# Reshaping a minibinder against a SnoaL-like domain

The most distinctive residue at this site is a proline, set in a loop between an aspartate and a short run that ends in an arginine. It belongs to a SnoaL-like domain protein from Mycobacteriales, and the sequence shown may be just one domain of it. The partner is a 63-residue minibinder. Nothing here is measured: the structures are predictions, and every effect on binding is a computed judgment of the modelled interface.

Target: MSSAPFADELLATVQASPAAVGAHDKDTWVGLFATYGQVNDPVGSRPHIGESAIGKFYDTFIAPNTIVFDVENDVVAGMSVLRDLTIHTTMSTGVTMHIPMHLRYDVVEDGRPRPSRSTGYSPTGNYAP

Starting binder: SPVLAFLRFQLNFAYPDDKINSMTFDVEKKDDGTITITATLEVTDKNGEVREETFVFTFWVDN

Computed backbone of the complex, before any changes:
């Protein structure tokens, strides 16, 4: 697969995720995932696979909160983007958590730029295993 | 604490088809103000198999 022309497309795909979250745009955010895509959050727990499960994840953890993404670095590695960031999540209680994370977005070729996987809460250095 | 309640809820949500037999938290506040919570779960899957799961959360809070 071509690395240079597709890197900008991969970056655009993964950048759409925080944009949709910030806009509270469920349909766009869920639509970023492939038909067999998944959210694994936290890493090591059972993944949320498919549109219905990902939609329930959104309704439970994204919709009720205000989430701001402070992205420090995105690195393209093949069809994946590795992201270093801190998320700032303000919960309905008024508490704001600041969570440093490492995320991996795996993007598949299904005719649309959709991540097939993401890592959940992954404190700095915690892509274990 | 609202953070512990949130983490407990998230972990229950991540195991919808399993039985969570126990969930314990170890909380450590480091010198730099960050908080590390280690969650240890004992889970029975739908086949009756029991396993231990461990998750580590590092963050800080406003206030």

At the outset, the binder's first helix lies across a target helix bearing T60 and F61 and reaches the target loop around that proline, P42. The binder's third strand touches the same loop and pairs with the target strand carrying H98. Each round alters the running best and is compared with it.

## 1. F59Y

Swapping the binder's F59 for tyrosine is computed to be neutral. In the third strand, the phenylalanine rests against the target's M97 and I99, whereas the tyrosine only grazes the stretch from M97 to P100. The binder's P2 and V61 also lose their hold on the target. A hydroxyl has little obvious use among such greasy neighbors, though the contacts don't explain why the looser fit costs nothing. The starting design stays the running best.

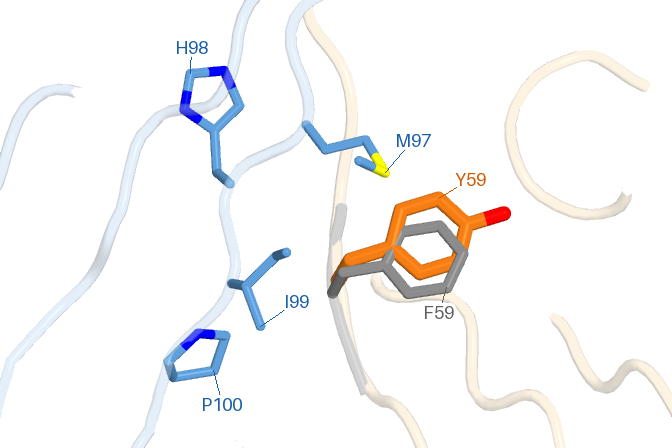
F59Y beside the target's M97, H98, I99 and P100, with the old side chain in gray, the new one in orange and target residues in blue. The close-ups each come from a single predicted structure, whose polar contacts are dashed; a bond that most other predictions lack is treated as absent in the text.

## 2. D18F

With D18F, the design is neither a better nor a poorer predicted binder. The binder's loop aspartate forms a salt bridge with the target's R46, and the phenylalanine keeps contact without the charge. The binder's neighboring D17 takes over the bridge, which may be why the loss is tolerated, although the binder's K46 also comes close to the like-charged arginine. D18 is retained.

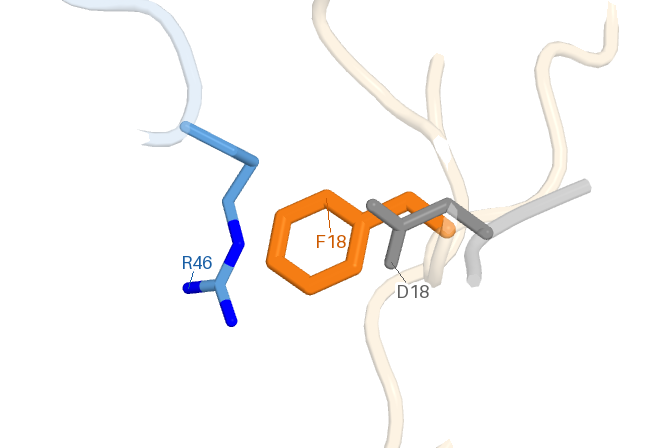
D18F next to the target's R46.

## 3. A14N

A14N is computed to be favorable. This alanine in the binder's first helix only brushes the target's D41, S45, R46 and H48. Asparagine reaches far enough to hydrogen-bond to the backbone of D41 and to S45 and H48, while nestling against S45.

An amide can both donate and accept hydrogen bonds, so it likely satisfies polar groups that a methyl cannot. That apparently outweighs the contacts lost between the binder's P2 and the target's T93, and between the binder's F13 and the target's F57. This design becomes the running best.

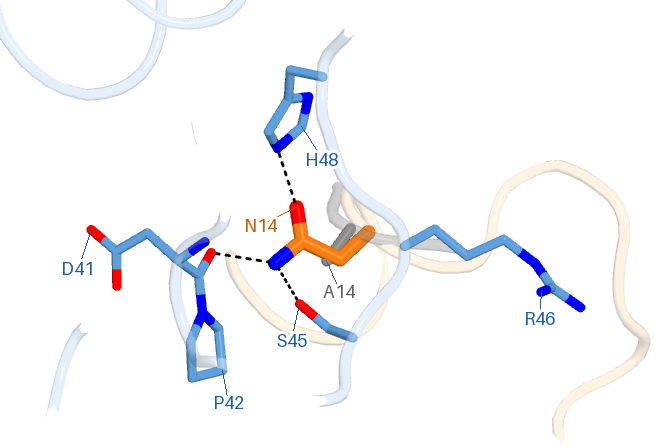
A14N among the target's D41, P42, S45, R46 and H48.

## 4. Q10K and F13Y

Together, Q10K and F13Y give a better predicted binder. Both sit in the binder's first helix. In the running best, Q10 simply leans on the target's F61. Lysine keeps that contact, adds P42 and forms a salt bridge with D41, a sensible use of a long hydrocarbon stem with a charged tip.

The binder's Y13 stays against the target's H48, T60 and F61, gives up K56 and makes a backbone hydrogen bond to R46. The salt bridge is an appealing explanation, but neither swap is tested alone. Both are carried forward.

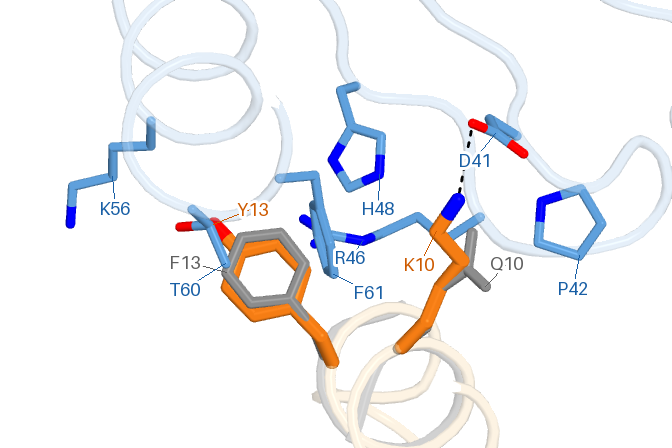
Q10K and F13Y with the target's D41, P42, R46, H48, K56, T60 and F61.

## 5. P16E and I35T

The pairing of P16E with I35T is computed to be favorable. The binder's loop proline touches the target's R46, but the glutamate finds no lasting partner, and position 35 in the second strand has none before or after. Elsewhere, the binder's F6 takes up contact with the target's M97 as the binder's F59 lets go of it, and the binder's K10 settles closer to the target's D41.

These contacts don't clearly explain the gain. A freer loop or extra negative charge near the arginine might help, but that is conjecture. Both swaps join the running best.

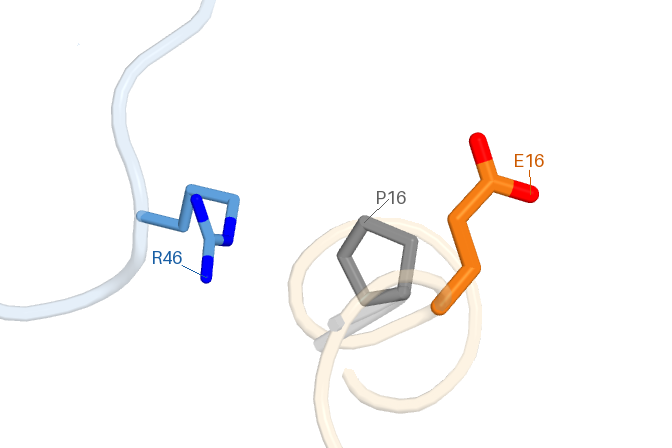
P16E near the target's R46.

## 6. F9W

F9W makes a poorer predicted binder. Either ring, projecting from the binder's first helix, lies against the target's T60 and F61, so the contacts offer no explanation. Perhaps the larger indole fits less comfortably against the target helix, and it certainly finds no new partner. F9 stays.

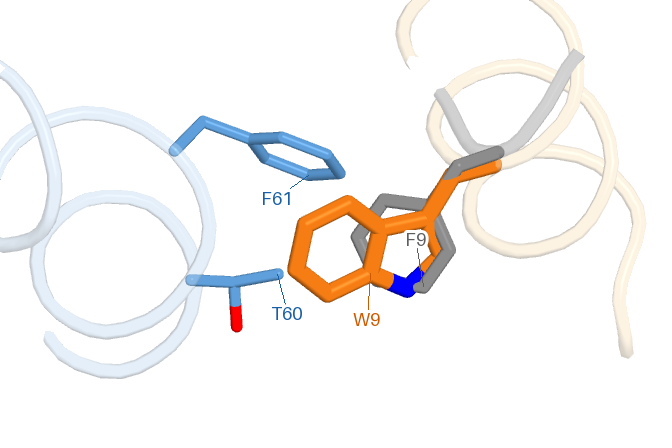
F9W against the target's T60 and F61.

## 7. Y13F and Y15W

Combining Y13F and Y15W is computed to be strongly unfavorable. In the binder's first helix, F13 keeps the target's H48, T60 and F61 and regains K56, while W15 touches the target's S45 just as the tyrosine does. The binder even gains a hydrogen bond from its T58 to the target's T124, and its F59 returns to the target's M97.

Nothing in these contacts accounts for so large a drop. The missing hydroxyls or the bulk of tryptophan could matter, but the swaps cannot be separated. Both tyrosines remain.

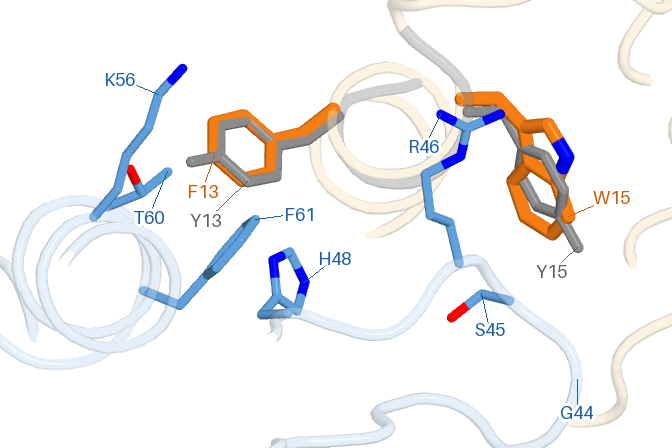
Y13F and Y15W with the target's G44, S45, R46, H48, K56, T60 and F61.

## 8. N14A and W60F

A much poorer predicted binder results from N14A with W60F. Back at alanine, the binder's position 14 loses its hydrogen bonds to the target's D41, S45 and H48, and the binder's K10 sits less snugly against D41. In the third strand, the binder's F60 preserves backbone pairing and side-chain contact with the target's H98, but no longer reaches P100.

Round 3 shows the value of the asparagine alone, so its removal probably explains part of the loss. The smaller ring may add to it. Neither swap is kept.

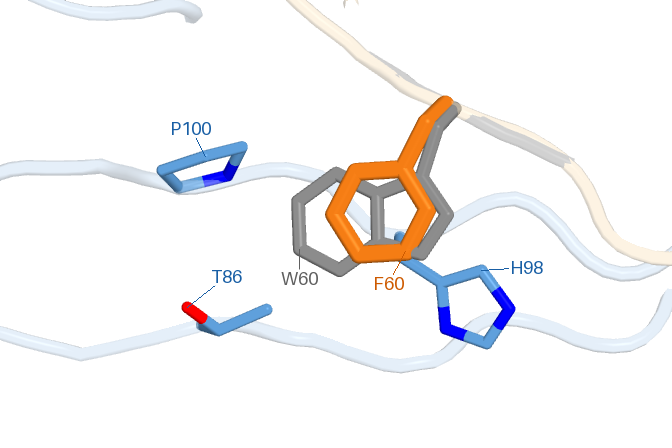
W60F beside the target's T86, H98 and P100.

## 9. V50T

V50T leaves predicted binding essentially unchanged. Neither side chain at this position in the binder's third strand engages the target, and both are beta-branched and comfortable in a strand. The binder's K10 eases away from the target's D41 but keeps its salt bridge. The running best stands.

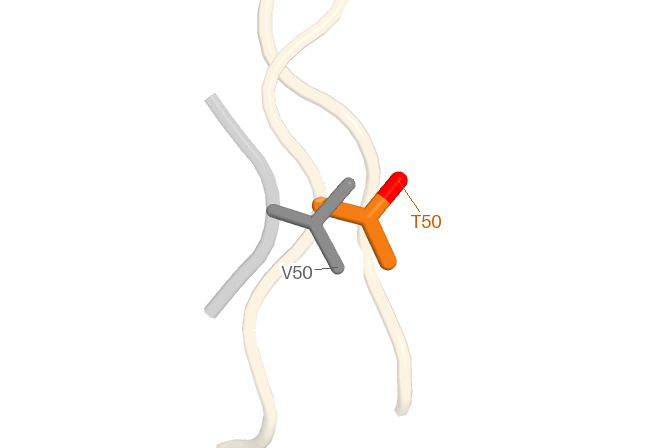
V50T, with no target residue close enough to be drawn.

## 10. N12Y

The N12Y swap is computed to be neutral. Although it sits in the binder's first helix, position 12 makes no persistent contact with the target as either residue. The binder's Y15 picks up the target's R46, while the binder's R51 drifts toward that same positive charge, and the two effects may cancel. N12 is left in place.

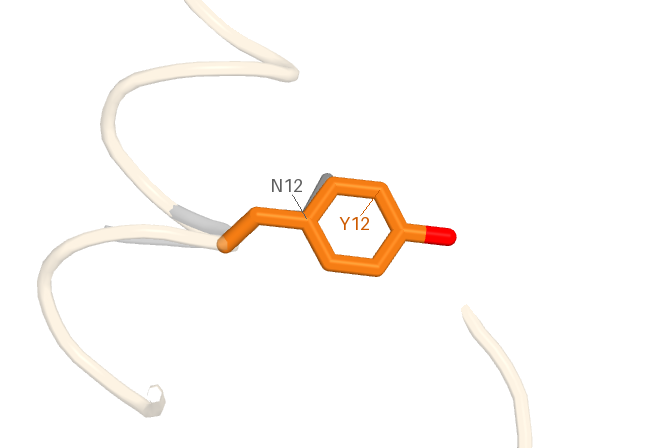
N12Y, with no target residue near enough to show.

## 11. D31S and V50T

D31S and V50T together yield about as good a predicted binder as the running best. The binder's loop position 31 and strand position 50 stay clear of the target before and after. As in round 9, a modest change away from the interface seems to matter little, and neither swap is adopted.

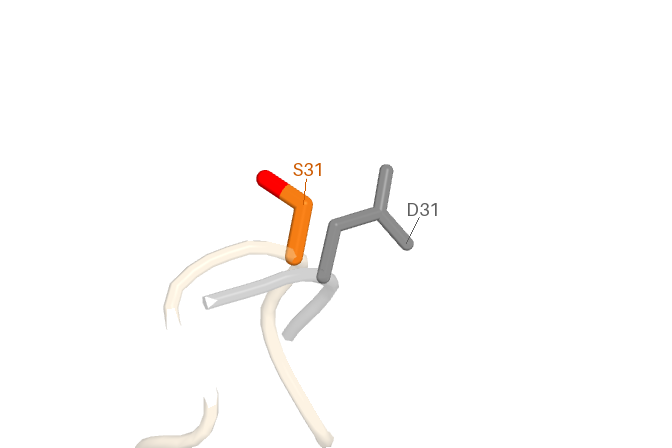
D31S, with no target residue within drawing range.

## 12. K10F and Y13G

K10F with Y13G is computed to be unfavorable. In the binder's first helix, F10 covers the target's D41, P42 and F61 and adds F57, but it cannot form the salt bridge. Glycine at 13 gives up the ring that lies across the target's H48, T60 and F61. The binder's F6 also loses the target's F61 and M97, though its F59 regains M97.

An uncompensated aspartate, a gap at the interface and glycine's tendency to loosen helices are all plausible causes, and this round cannot distinguish them. K10 and Y13 are retained.

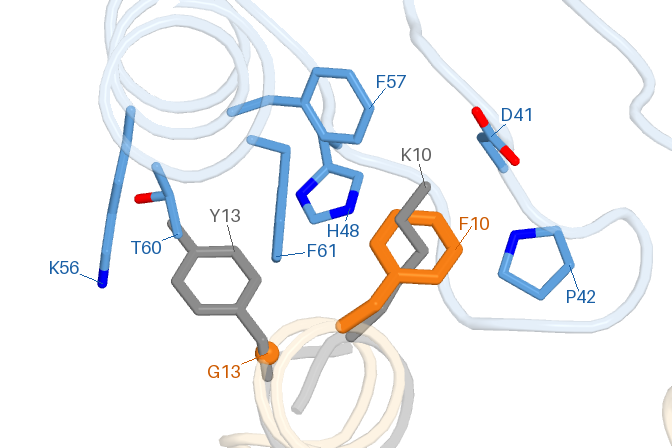
K10F and Y13G among the target's D41, P42, H48, K56, F57, T60 and F61.

## 13. F55T

With F55T the design is a poorer predicted binder. From the binder's third strand, phenylalanine spreads across the target's P42, G44 and S45, whereas threonine reaches only P42. Proline and glycine offer a shallow surface well suited to a flat ring.

The neighbors shift too. The binder's N14 loses the target's S45, instead touching P42 and pairing backbone to backbone with R46, and the binder's Y15 moves onto the target's G44. The ring may therefore both cover the loop and help position the asparagine. F55 stays.

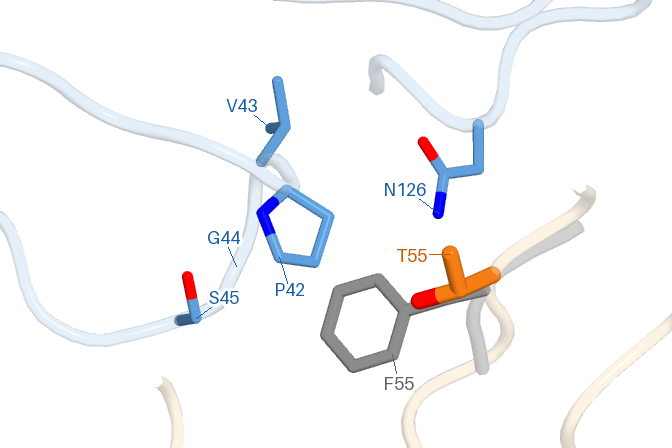
F55T over the target's P42, V43, G44, S45 and N126.

## 14. L11I

Even the conservative L11I is computed to be unfavorable. Leucine reaches from the binder's first helix to the target's P42, but isoleucine does not hold that contact, and the binder's N14 loses its hydrogen bond to the target's S45. The two side chains have the same volume, so shape is the likely cause: isoleucine branches closer to the backbone. The running best keeps L11.

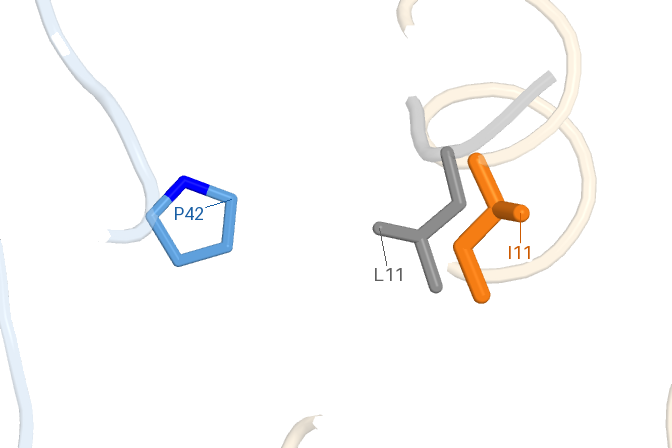
L11I next to the target's P42.

## 15. F55S

F55S produces a far poorer predicted binder. Where the binder's phenylalanine covers the target's P42, G44 and S45, serine scarcely reaches P42. The binder's N14 and Y15 rearrange as in round 13, and its V61 also leaves the target's M97. From phenylalanine to threonine to serine, the penalty grows as nonpolar surface shrinks, which suggests that covering the loop is what counts. The swap is discarded.

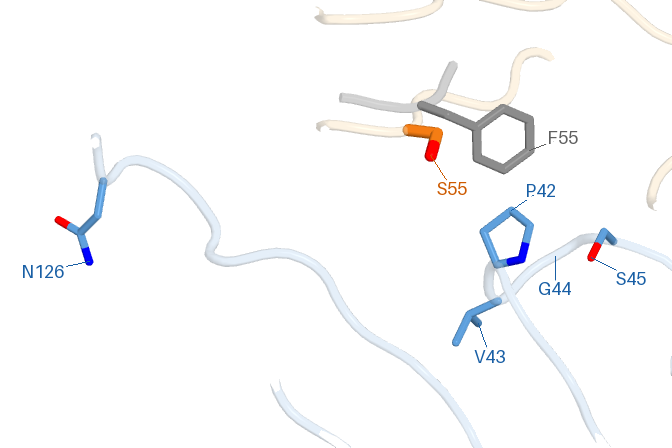
F55S over the target's P42, V43, G44, S45 and N126.

## 16. T54L and W60H

T54L and W60H are jointly computed to be unfavorable. Both lie in the binder's third strand. T54 has no regular partner, and leucine only skims the target's Y127 and A128. Histidine at 60 keeps the backbone pairing and side-chain contact with the target's H98 but loses P100. The binder's D62 gains a backbone hydrogen bond with the target's T96, while its V61 loses the target's M97.

As in round 8, a smaller ring misses P100 and the design suffers, but each time a second swap clouds the inference. Neither is carried forward.

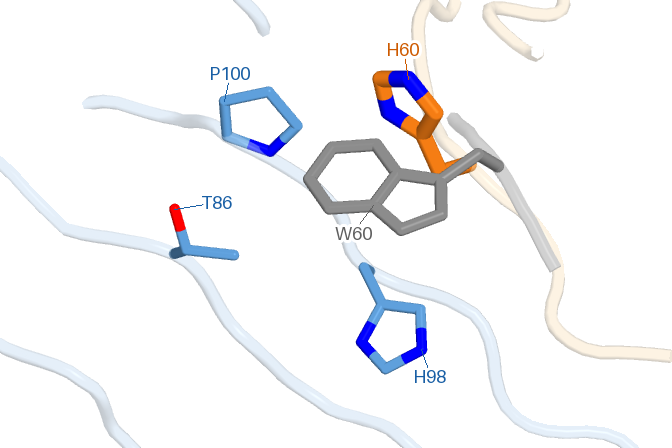
W60H beside the target's T86, H98 and P100.

## What this target wants

The best design overall is the one from round 5, carrying Q10K, F13Y, A14N, P16E and I35T. It is a far better predicted binder than the start, and its modelled interface is a confident one.

Final binder: SPVLAFLRFKLNYNYEDDKINSMTFDVEKKDDGTTTITATLEVTDKNGEVREETFVFTFWVDN

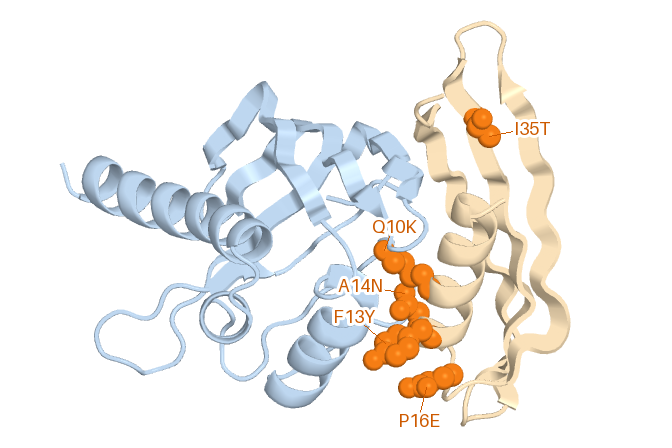
The whole final complex, with the target in pale blue, the binder in pale orange and side chains that differ from the start as orange spheres.

The predictions favor a binder that meets the target's D41 to H48 loop with both nonpolar cover and well-placed polar groups. The clearest evidence, from single swaps, supports a large ring at binder position 55 over the target's P42, G44 and S45, leucine at binder position 11 against P42, and asparagine at binder position 14 bonding to D41, S45 and H48.

Around that core, the predictions favor phenylalanine at binder position 9 against the target's T60 and F61. Support for the binder's K10 opposite the target's D41, its tyrosines at 13 and 15, and its W60 spanning the target's H98 and P100 comes only from paired swaps, as does that for the binder's E16 and T35. The binder's F6 and the backbone pairing of its V56 and W60 with the target's G125 and H98 complete the modelled interface, though their contribution is untested.

The predictions disfavor small polar side chains at binder position 55, isoleucine at 11 and tryptophan at 9, and more tentatively alanine at 14, glycine at 13 and smaller rings at 60. The swaps tried at binder positions 12, 18, 31, 50 and 59 make little computed difference.